The target was the core-binding domain of the tyrosine recombinase XerS from Lactococcus lactis subsp. cremoris: VMPPYVLEYYQSKLTIPYSLNTLYEYLKEYERFFSWLVDSGVADVDKITDVSLSVLENLTKRDLESFILYLRERPRLNTHSTRYGVSQTTINRTLSALSSLYKYLT

The starting binder was an antibody Fv: VH: QITLKESGPTLVKPTQTLTLTCTVSGFDVAVYHENWIRQPPGKALEWLGVIYIFDLTDYNAAFMSRLTITKDNSKNQVVLTMNNMDPVDTATYYCARDADGVEGGYFAYWGQGTLVTVSS VL: DIQMTQSPSSLSASVGDRVTITCKASQDIDNNLAWYQQKPGKAPKLLIYDASTRATGVPDRFSGSGYGTDFTFTISSLQPEDIATYFCQQYDALPFTFGQGTKLEIK

Computed backbone of the complex, before any changes:
Amino acid sequence: VMPPYVLEYYQSKLTIPYSLNTLYEYLKEYERFFSWLVDSGVADVDKITDVSLSVLENLTKRDLESFILYLRERPRLNTHSTRYGVSQTTINRTLSALSSLYKYLT
Amino acid sequence: QITLKESGPTLVKPTQTLTLTCTVSGFDVAVYHENWIRQPPGKALEWLGVIYIFDLTDYNAAFMSRLTITKDNSKNQVVLTMNNMDPVDTATYYCARDADGVEGGYFAYWGQGTLVTVSS
Amino acid sequence: DIQMTQSPSSLSASVGDRVTITCKASQDIDNNLAWYQQKPGKAPKLLIYDASTRATGVPDRFSGSGYGTDFTFTISSLQPEDIATYFCQQYDALPFTFGQGTKLEIK
Repeated sequence: VMPPYVLEYYQSKLTIPYSLNTLYEYLKEYERFFSWLVDSGVADVDKITDVSLSVLENLTKRDLESFILYLRERPRLNTHSTRYGVSQTTINRTLSALSSLYKYLT
Repeated sequence: QITLKESGPTLVKPTQTLTLTCTVSGFDVAVYHENWIRQPPGKALEWLGVIYIFDLTDYNAAFMSRLTITKDNSKNQVVLTMNNMDPVDTATYYCARDADGVEGGYFAYWGQGTLVTVSS
Repeated sequence: DIQMTQSPSSLSASVGDRVTITCKASQDIDNNLAWYQQKPGKAPKLLIYDASTRATGVPDRFSGSGYGTDFTFTISSLQPEDIATYFCQQYDALPFTFGQGTKLEIK
């Protein structure tokens, strides 16, 4: 349930030596990112699948800073840790996933 | 194939501003995270900061008041600027990049390092 | 800041020996730990990431294990070219921090 260009990206990565676990984690990061684009109003659409490439092309540094702030405010999920706050590993994985997607789209 | 190279070596006087340039090849600096790390003689490595996509940055709080990292995408370069240098800042300075296709935060590619000496 | 404490600070061993180095984090870092090799005058070389995954091209005599606060790096059969300083790095939280290193020498 992702925009078509994300599905195209995913298919392209199946043909290279990415860990399947890495690709799965990236898809979770994309779901979070696109949901934020919709929920925050940066993408003026109702569904993740409707987020156009132009939304990605027009993202500003301020938009991304807001997304990172959103991530930093989230509690840690699906972990045995009792630590509050987003791990730097989560931030790095998210930024790496976005970088990989943008590299593919450009 | 992937290479990183720091400018230098550099001698600066106390209070002066250090500027180091990391020139990279084999990848597009605009879409990767670049880090600066230093190693004082005989001591552990110290992480200084990172520049991400869209010029987002994070800095080590110990240095953030005097540290700036920028990218020049047209030259495939990352630039470290560090104000008010002190003799304790004498170290080998490295630029580094994470591994392709894995989680960031650890460094698969390093420059050869450049010695920065701060003395009067 | 998360402190990374390595043990021992130096180690002397013979070719063929099993070598073990430990790294302890001052707080839970899950598996967000890397091991590096650094030879004199050279940049560090990544050996292990995610506590136990070997980087591309790293010989299988190098291994790592651990989760949480206690981590172990092992060279199963020491070779002459393994003379170096070895250190860990955590990447669970900023600032990223490094162990002080273990200098490994051949007897």

The site lay mostly on helices, with a hydrophobic patch (Leu64, Leu95, Leu98, Tyr102), a polar stretch (Gln88, Thr89, Asn92, Ser96, Ser99) and many basic residues (Lys61, Arg72, Arg76, Arg83, Arg93, Lys103). Binder residues are marked heavy or light, all others belong to the target, and numbering is sequential along each chain. Each candidate was made from the best design so far, called the parent sequence. All structures and outcomes were computed, with no experimental confirmation.

The candidate carrying heavy p.His33Asn, p.Asp98Ser and p.Gly101Asp was predicted to bind slightly less well than the parent sequence. Heavy His33 had rested on Leu95, whereas asparagine hydrogen-bonded to Ser96. Heavy Asp101 bonded to Tyr26, and heavy Ser98 found no lasting partner. The new polar contacts perhaps failed to repay the lost cover on Leu95.

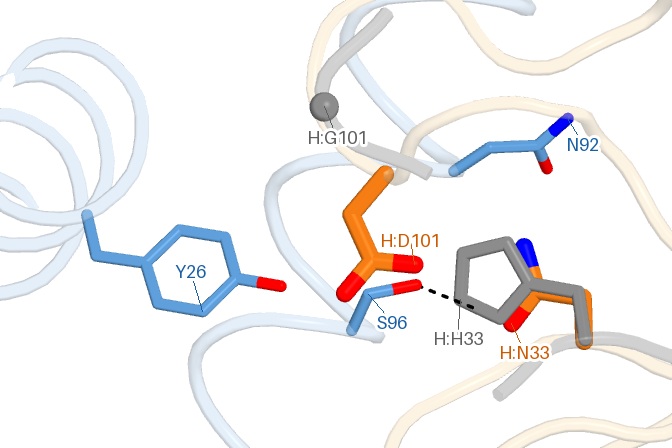
Heavy p.Gly101Asp and p.His33Asn near Tyr26, Asn92 and Ser96, the old binder overlaid on the new pose, with old side chains gray, new ones orange and target residues blue. Throughout, dashed lines are the polar contacts of just the one model drawn; the discussion ignores those that don't recur across predictions.

With heavy p.Leu56Asp and light p.Tyr91His, the binder was expected to bind about equally well. Its pose changed, however: heavy Leu56 had lain against Lys61 and Glu65, while the aspartate reached Ser96 and Lys103. Light His91 kept the backbone hydrogen bond to Thr89. The tie therefore said little about aspartate in the original pose, and the parent sequence stayed.

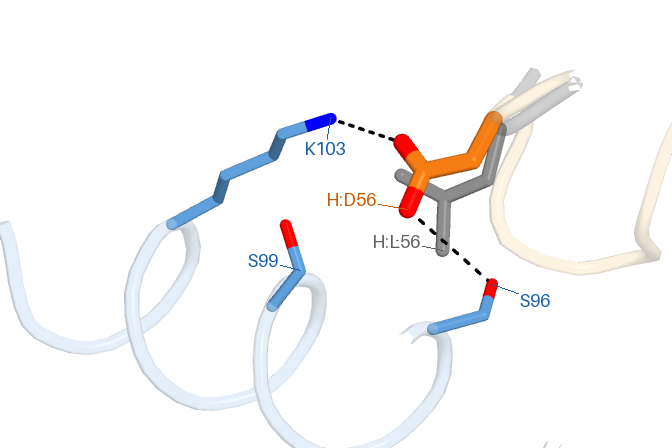
Heavy p.Leu56Asp near Ser96, Ser99 and Lys103, the old binder overlaid on the new pose.

The variant with heavy p.Asp58Glu and light p.Ile29Gln and p.Asp92Leu performed on par with the parent sequence in the prediction and was set aside. Heavy Glu58 preserved the salt bridge to Arg72, and light Gln29 made no stable contact. Light Leu92 gave up bridges to Arg76 and Arg83 but bonded to Thr89 through its backbone, which may have compensated.

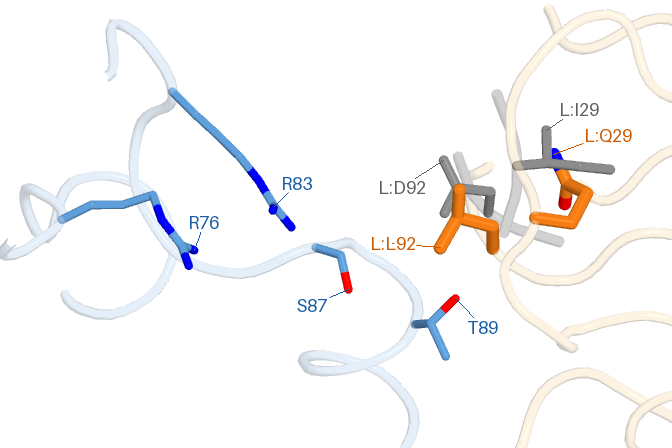
Light p.Asp92Leu and p.Ile29Gln near Arg76, Arg83 and Thr89.

The next replacements were heavy p.His33Phe and p.Glu103Asp, and the predicted hold on the target was tighter. Where histidine had covered only Leu95, phenylalanine spread across Leu95, Ser96 and Ser99. The shorter heavy Asp103 retained the salt bridge to Arg93. A larger, nonpolar ring plausibly suited this helix face, although neither replacement was tested alone. Both entered the parent sequence.

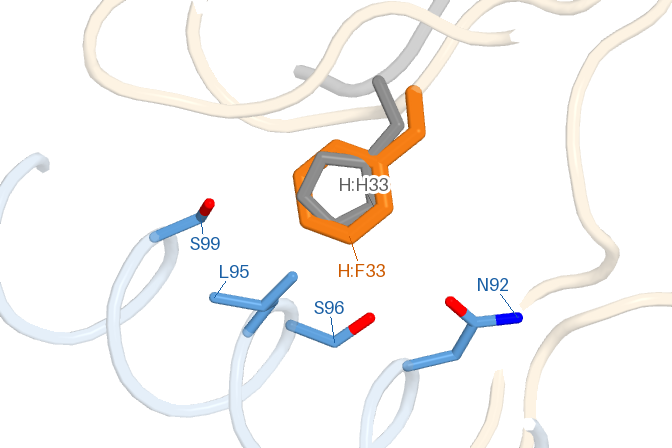
Heavy p.His33Phe near Asn92, Leu95, Ser96 and Ser99.

Heavy p.Ile53Val with p.Gly101Asp gave essentially no change in predicted binding, and neither was kept. Valine exchanged the isoleucine's contact with Leu64 for Leu95, while heavy Phe54 gained Leu98 and Ser99. Possibly offsetting this, heavy Asp101 lost the glycine's backbone bond to Tyr26, and contacts with Lys103 disappeared.

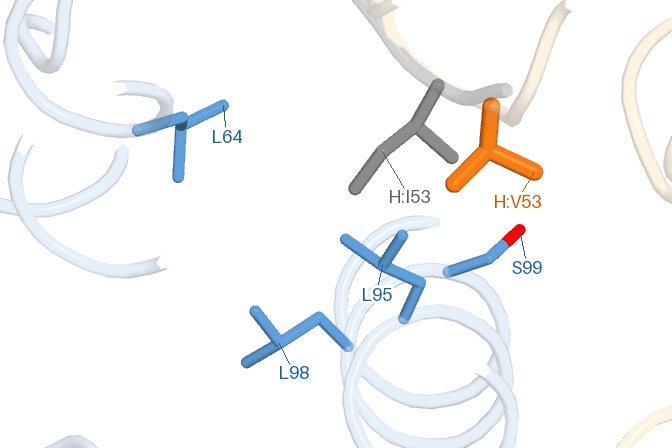
Heavy p.Ile53Val near Leu64, Leu95, Leu98 and Ser99.

The candidate carrying heavy p.Leu56Lys and p.Gly104Gln underperformed the parent sequence in modelled binding. Lysine kept the leucine's contacts with Leu64 and Glu65 but swapped Lys61 for Ile68, and heavy Gln104 added a hydrogen bond to Ser96. Meanwhile heavy Asp58 lost its bridge to Arg72. Extra positive charge may have been unwelcome on so basic a surface, though the glutamine could also have been responsible.

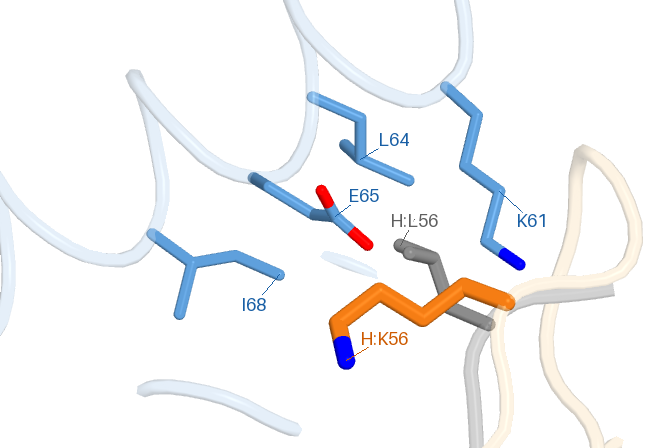
Heavy p.Leu56Lys near Lys61, Leu64, Glu65 and Ile68.

With heavy p.Phe54Asp and light p.Asp28Thr, the binder was predicted to bind far worse. No reliable pose emerged, so new contacts could not be read. Heavy Phe54 had nestled against Leu59, Thr60, Leu64 and Tyr102, whereas light Asp28 had only grazed His80 and Arg83. Placing a charge in the hydrophobic patch was thus the likelier cause.

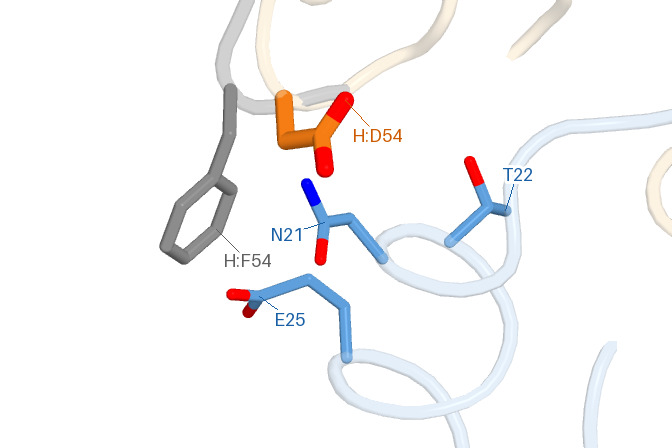
Heavy p.Phe54Asp with Asn21, Thr22 and Glu25, the old binder overlaid on the new pose.

The variant with heavy p.Val31Asp and p.Ile53Val was computed to perform better than the parent sequence. Heavy Val31 had leaned on Lys103, and aspartate added a salt bridge there as heavy Asp28 lost its own. Heavy Val53 again moved onto Leu95. Since that valine had earlier been part of a tie, the new charge pair was a plausible contributor, though it was never isolated. Both replacements were carried forward.

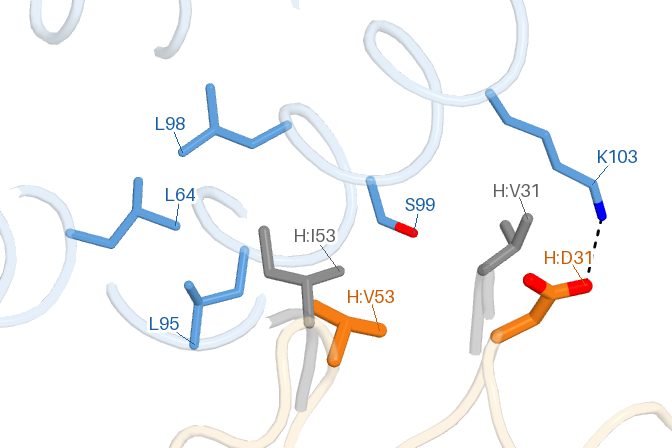
Heavy p.Ile53Val and p.Val31Asp near Leu64, Leu95, Ser99 and Lys103.

Next came heavy p.Gly105Ala with light p.Asn32Asp and p.Ala93Ile, and the modelled hold was slightly tighter. All three new residues merely skimmed the target, and light Asp32 lost the asparagine's hydrogen bond to Thr89. The benefit may have been indirect: the backbones of heavy Gly101 and heavy Val102 now bonded to Ser96, and light Asp30 bridged to Arg76. This candidate became the parent sequence.

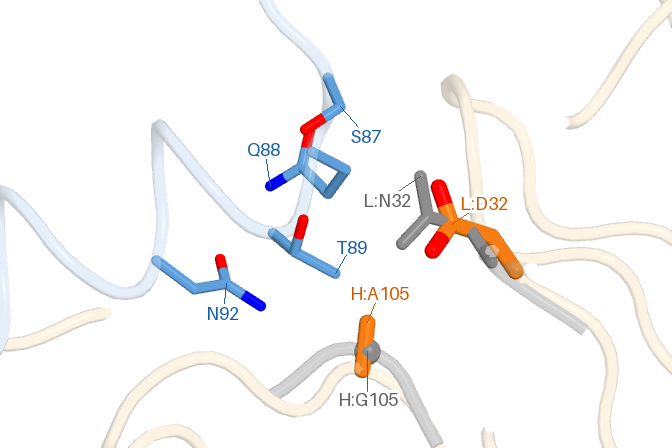
Light p.Asn32Asp and heavy p.Gly105Ala near Ser87, Gln88, Thr89 and Asn92.

Heavy p.Asp58Ser with p.Asp103Glu left predicted binding about the same, and the pair was dropped. The salt bridge to Arg72 became a hydrogen bond, and heavy Glu103 lay against Arg93 without the aspartate's bridge. Neither charge pair seemed indispensable, although new contacts, such as heavy Asp98 bonding to Asn92, may have hidden a cost.

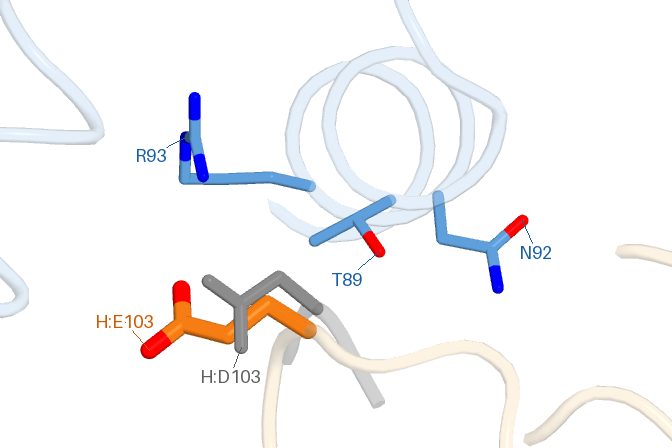
Heavy p.Asp103Glu near Thr89, Asn92 and Arg93.

The candidate carrying heavy p.Val102Asp and p.Asp103Gly matched the parent sequence in computed binding and was not adopted. Heavy Asp102 hydrogen-bonded to Thr22 in place of the valine's backbone bonds to Arg93 and Ser96, while glycine surrendered the bridge to Arg93. This part of the loop apparently tolerated several arrangements.

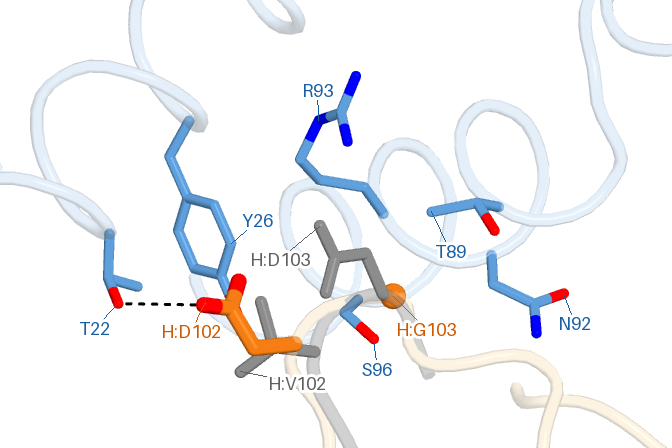
Heavy p.Val102Asp and p.Asp103Gly near Thr22, Thr89, Arg93 and Ser96.

With heavy p.Phe54Leu and p.Val102Pro, the binder was expected to bind worse. Phenylalanine had reached Leu64, Leu98, Ser99 and Tyr102, but leucine reached only Leu64. Proline, which lacks a backbone amide hydrogen, touched Arg93 without forming either of the valine's backbone bonds. Either loss could have explained the decline.

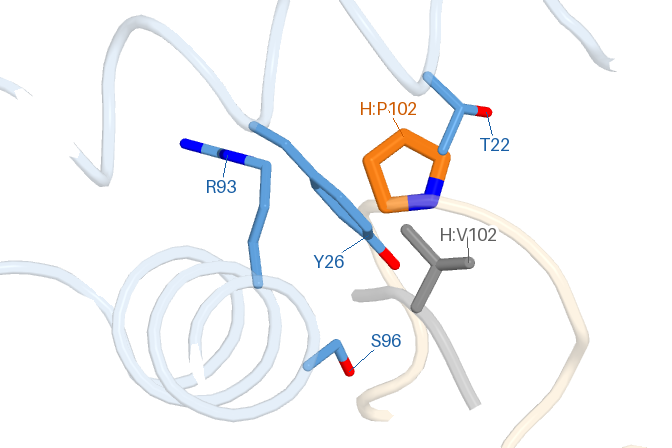
Heavy p.Val102Pro near Thr22, Tyr26, Arg93 and Ser96.

The variant with heavy p.Phe54Met and p.Ala105Trp performed far worse than the parent sequence in the prediction. Methionine retained only Tyr102 of the ring's partners. Tryptophan settled on Thr89, where alanine had just brushed Asn92, and heavy Leu56 came away from Lys61 and Glu65. Poorer filling of the patch, crowding by the bulky indole, or both probably did the damage.

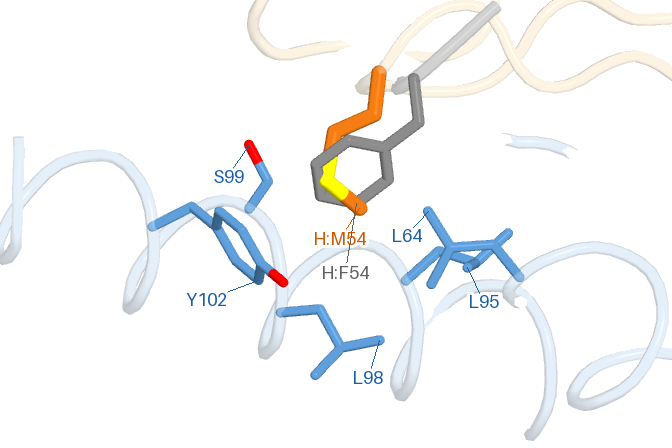
Heavy p.Phe54Met near Leu64, Leu98, Ser99 and Tyr102.

Another candidate combined heavy p.Phe33Thr and p.Tyr52Trp, and its predicted hold was far looser. Threonine made no lasting contact where phenylalanine had covered Asn92 and Leu95. Tryptophan stayed on Leu95 but lost the tyrosine's hydrogen bond to Gln88. As with the earlier asparagine, removing the ring at heavy position 33 accompanied a decline, which suggested that it mattered.

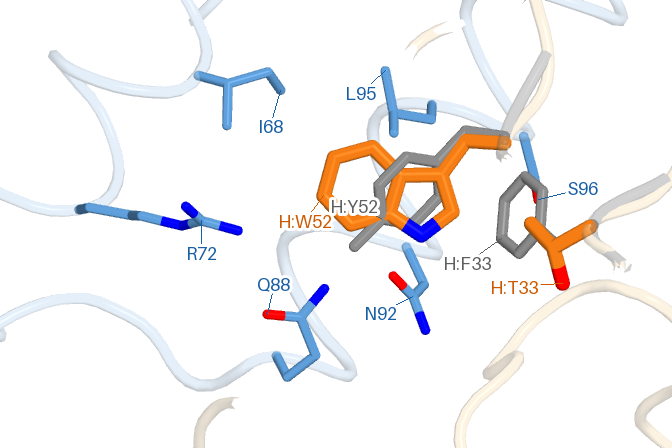
Heavy p.Tyr52Trp and p.Phe33Thr near Gln88, Asn92 and Leu95.

Heavy p.Asp55Tyr with light p.Asp92Val brought no appreciable change in modelled binding, so the parent sequence stood. Tyrosine lost the backbone bond to Lys61. Light Val92 forfeited the bridges to Arg76 and Arg83 but rested against Arg83 and kept the backbone bond with Gln88. Like the earlier leucine, it implied that charge was optional here.

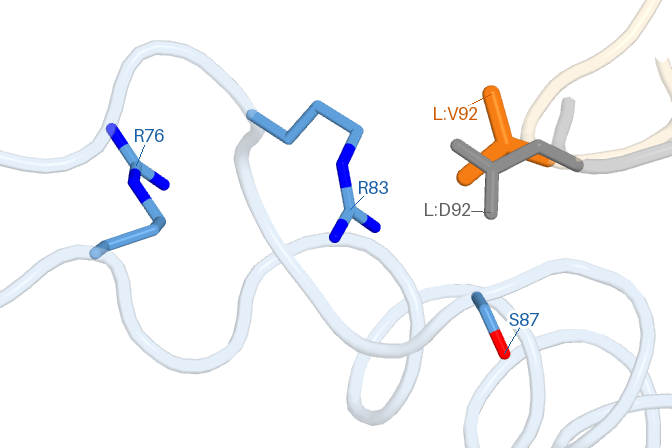
Light p.Asp92Val near Arg76, Arg83 and Ser87.

The best design overall was predicted to bind far better than the start. It carried heavy p.Val31Asp, p.His33Phe, p.Ile53Val, p.Glu103Asp and p.Gly105Ala, with light p.Asn32Asp and p.Ala93Ile: VH: QITLKESGPTLVKPTQTLTLTCTVSGFDVADYFENWIRQPPGKALEWLGVIYVFDLTDYNAAFMSRLTITKDNSKNQVVLTMNNMDPVDTATYYCARDADGVDGAYFAYWGQGTLVTVSS VL: DIQMTQSPSSLSASVGDRVTITCKASQDIDNDLAWYQQKPGKAPKLLIYDASTRATGVPDRFSGSGYGTDFTFTISSLQPEDIATYFCQQYDILPFTFGQGTKLEIK

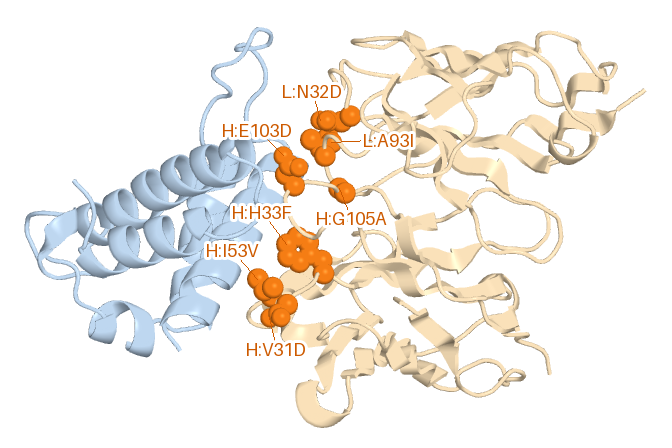
The whole final complex, target pale blue and binder pale orange, with side chains that differ from the start as orange spheres.

The predictions favored aromatic cover of this target's hydrophobic patch: heavy Phe54 against Leu64, Leu98 and Tyr102, with heavy Phe33 and heavy Tyr52 on Leu95, supported by the aliphatic heavy Val53 and heavy Leu56. Around that core they favored acids facing basic residues, such as heavy Asp31 at Lys103 and light Asp30 at Arg76 and Arg83, although the acids at heavy positions 58 and 103 and light position 92 were replaceable. Small residues at heavy positions 101, 104 and 105 accompanied backbone bonds from that loop to Asn92 and Ser96. Because replacements always came in groups, the cautions remained inferences: the predictions argued against losing the rings at heavy positions 33 and 54, putting charge into the patch, and adding proline or bulky side chains to the heavy CDR3 loop.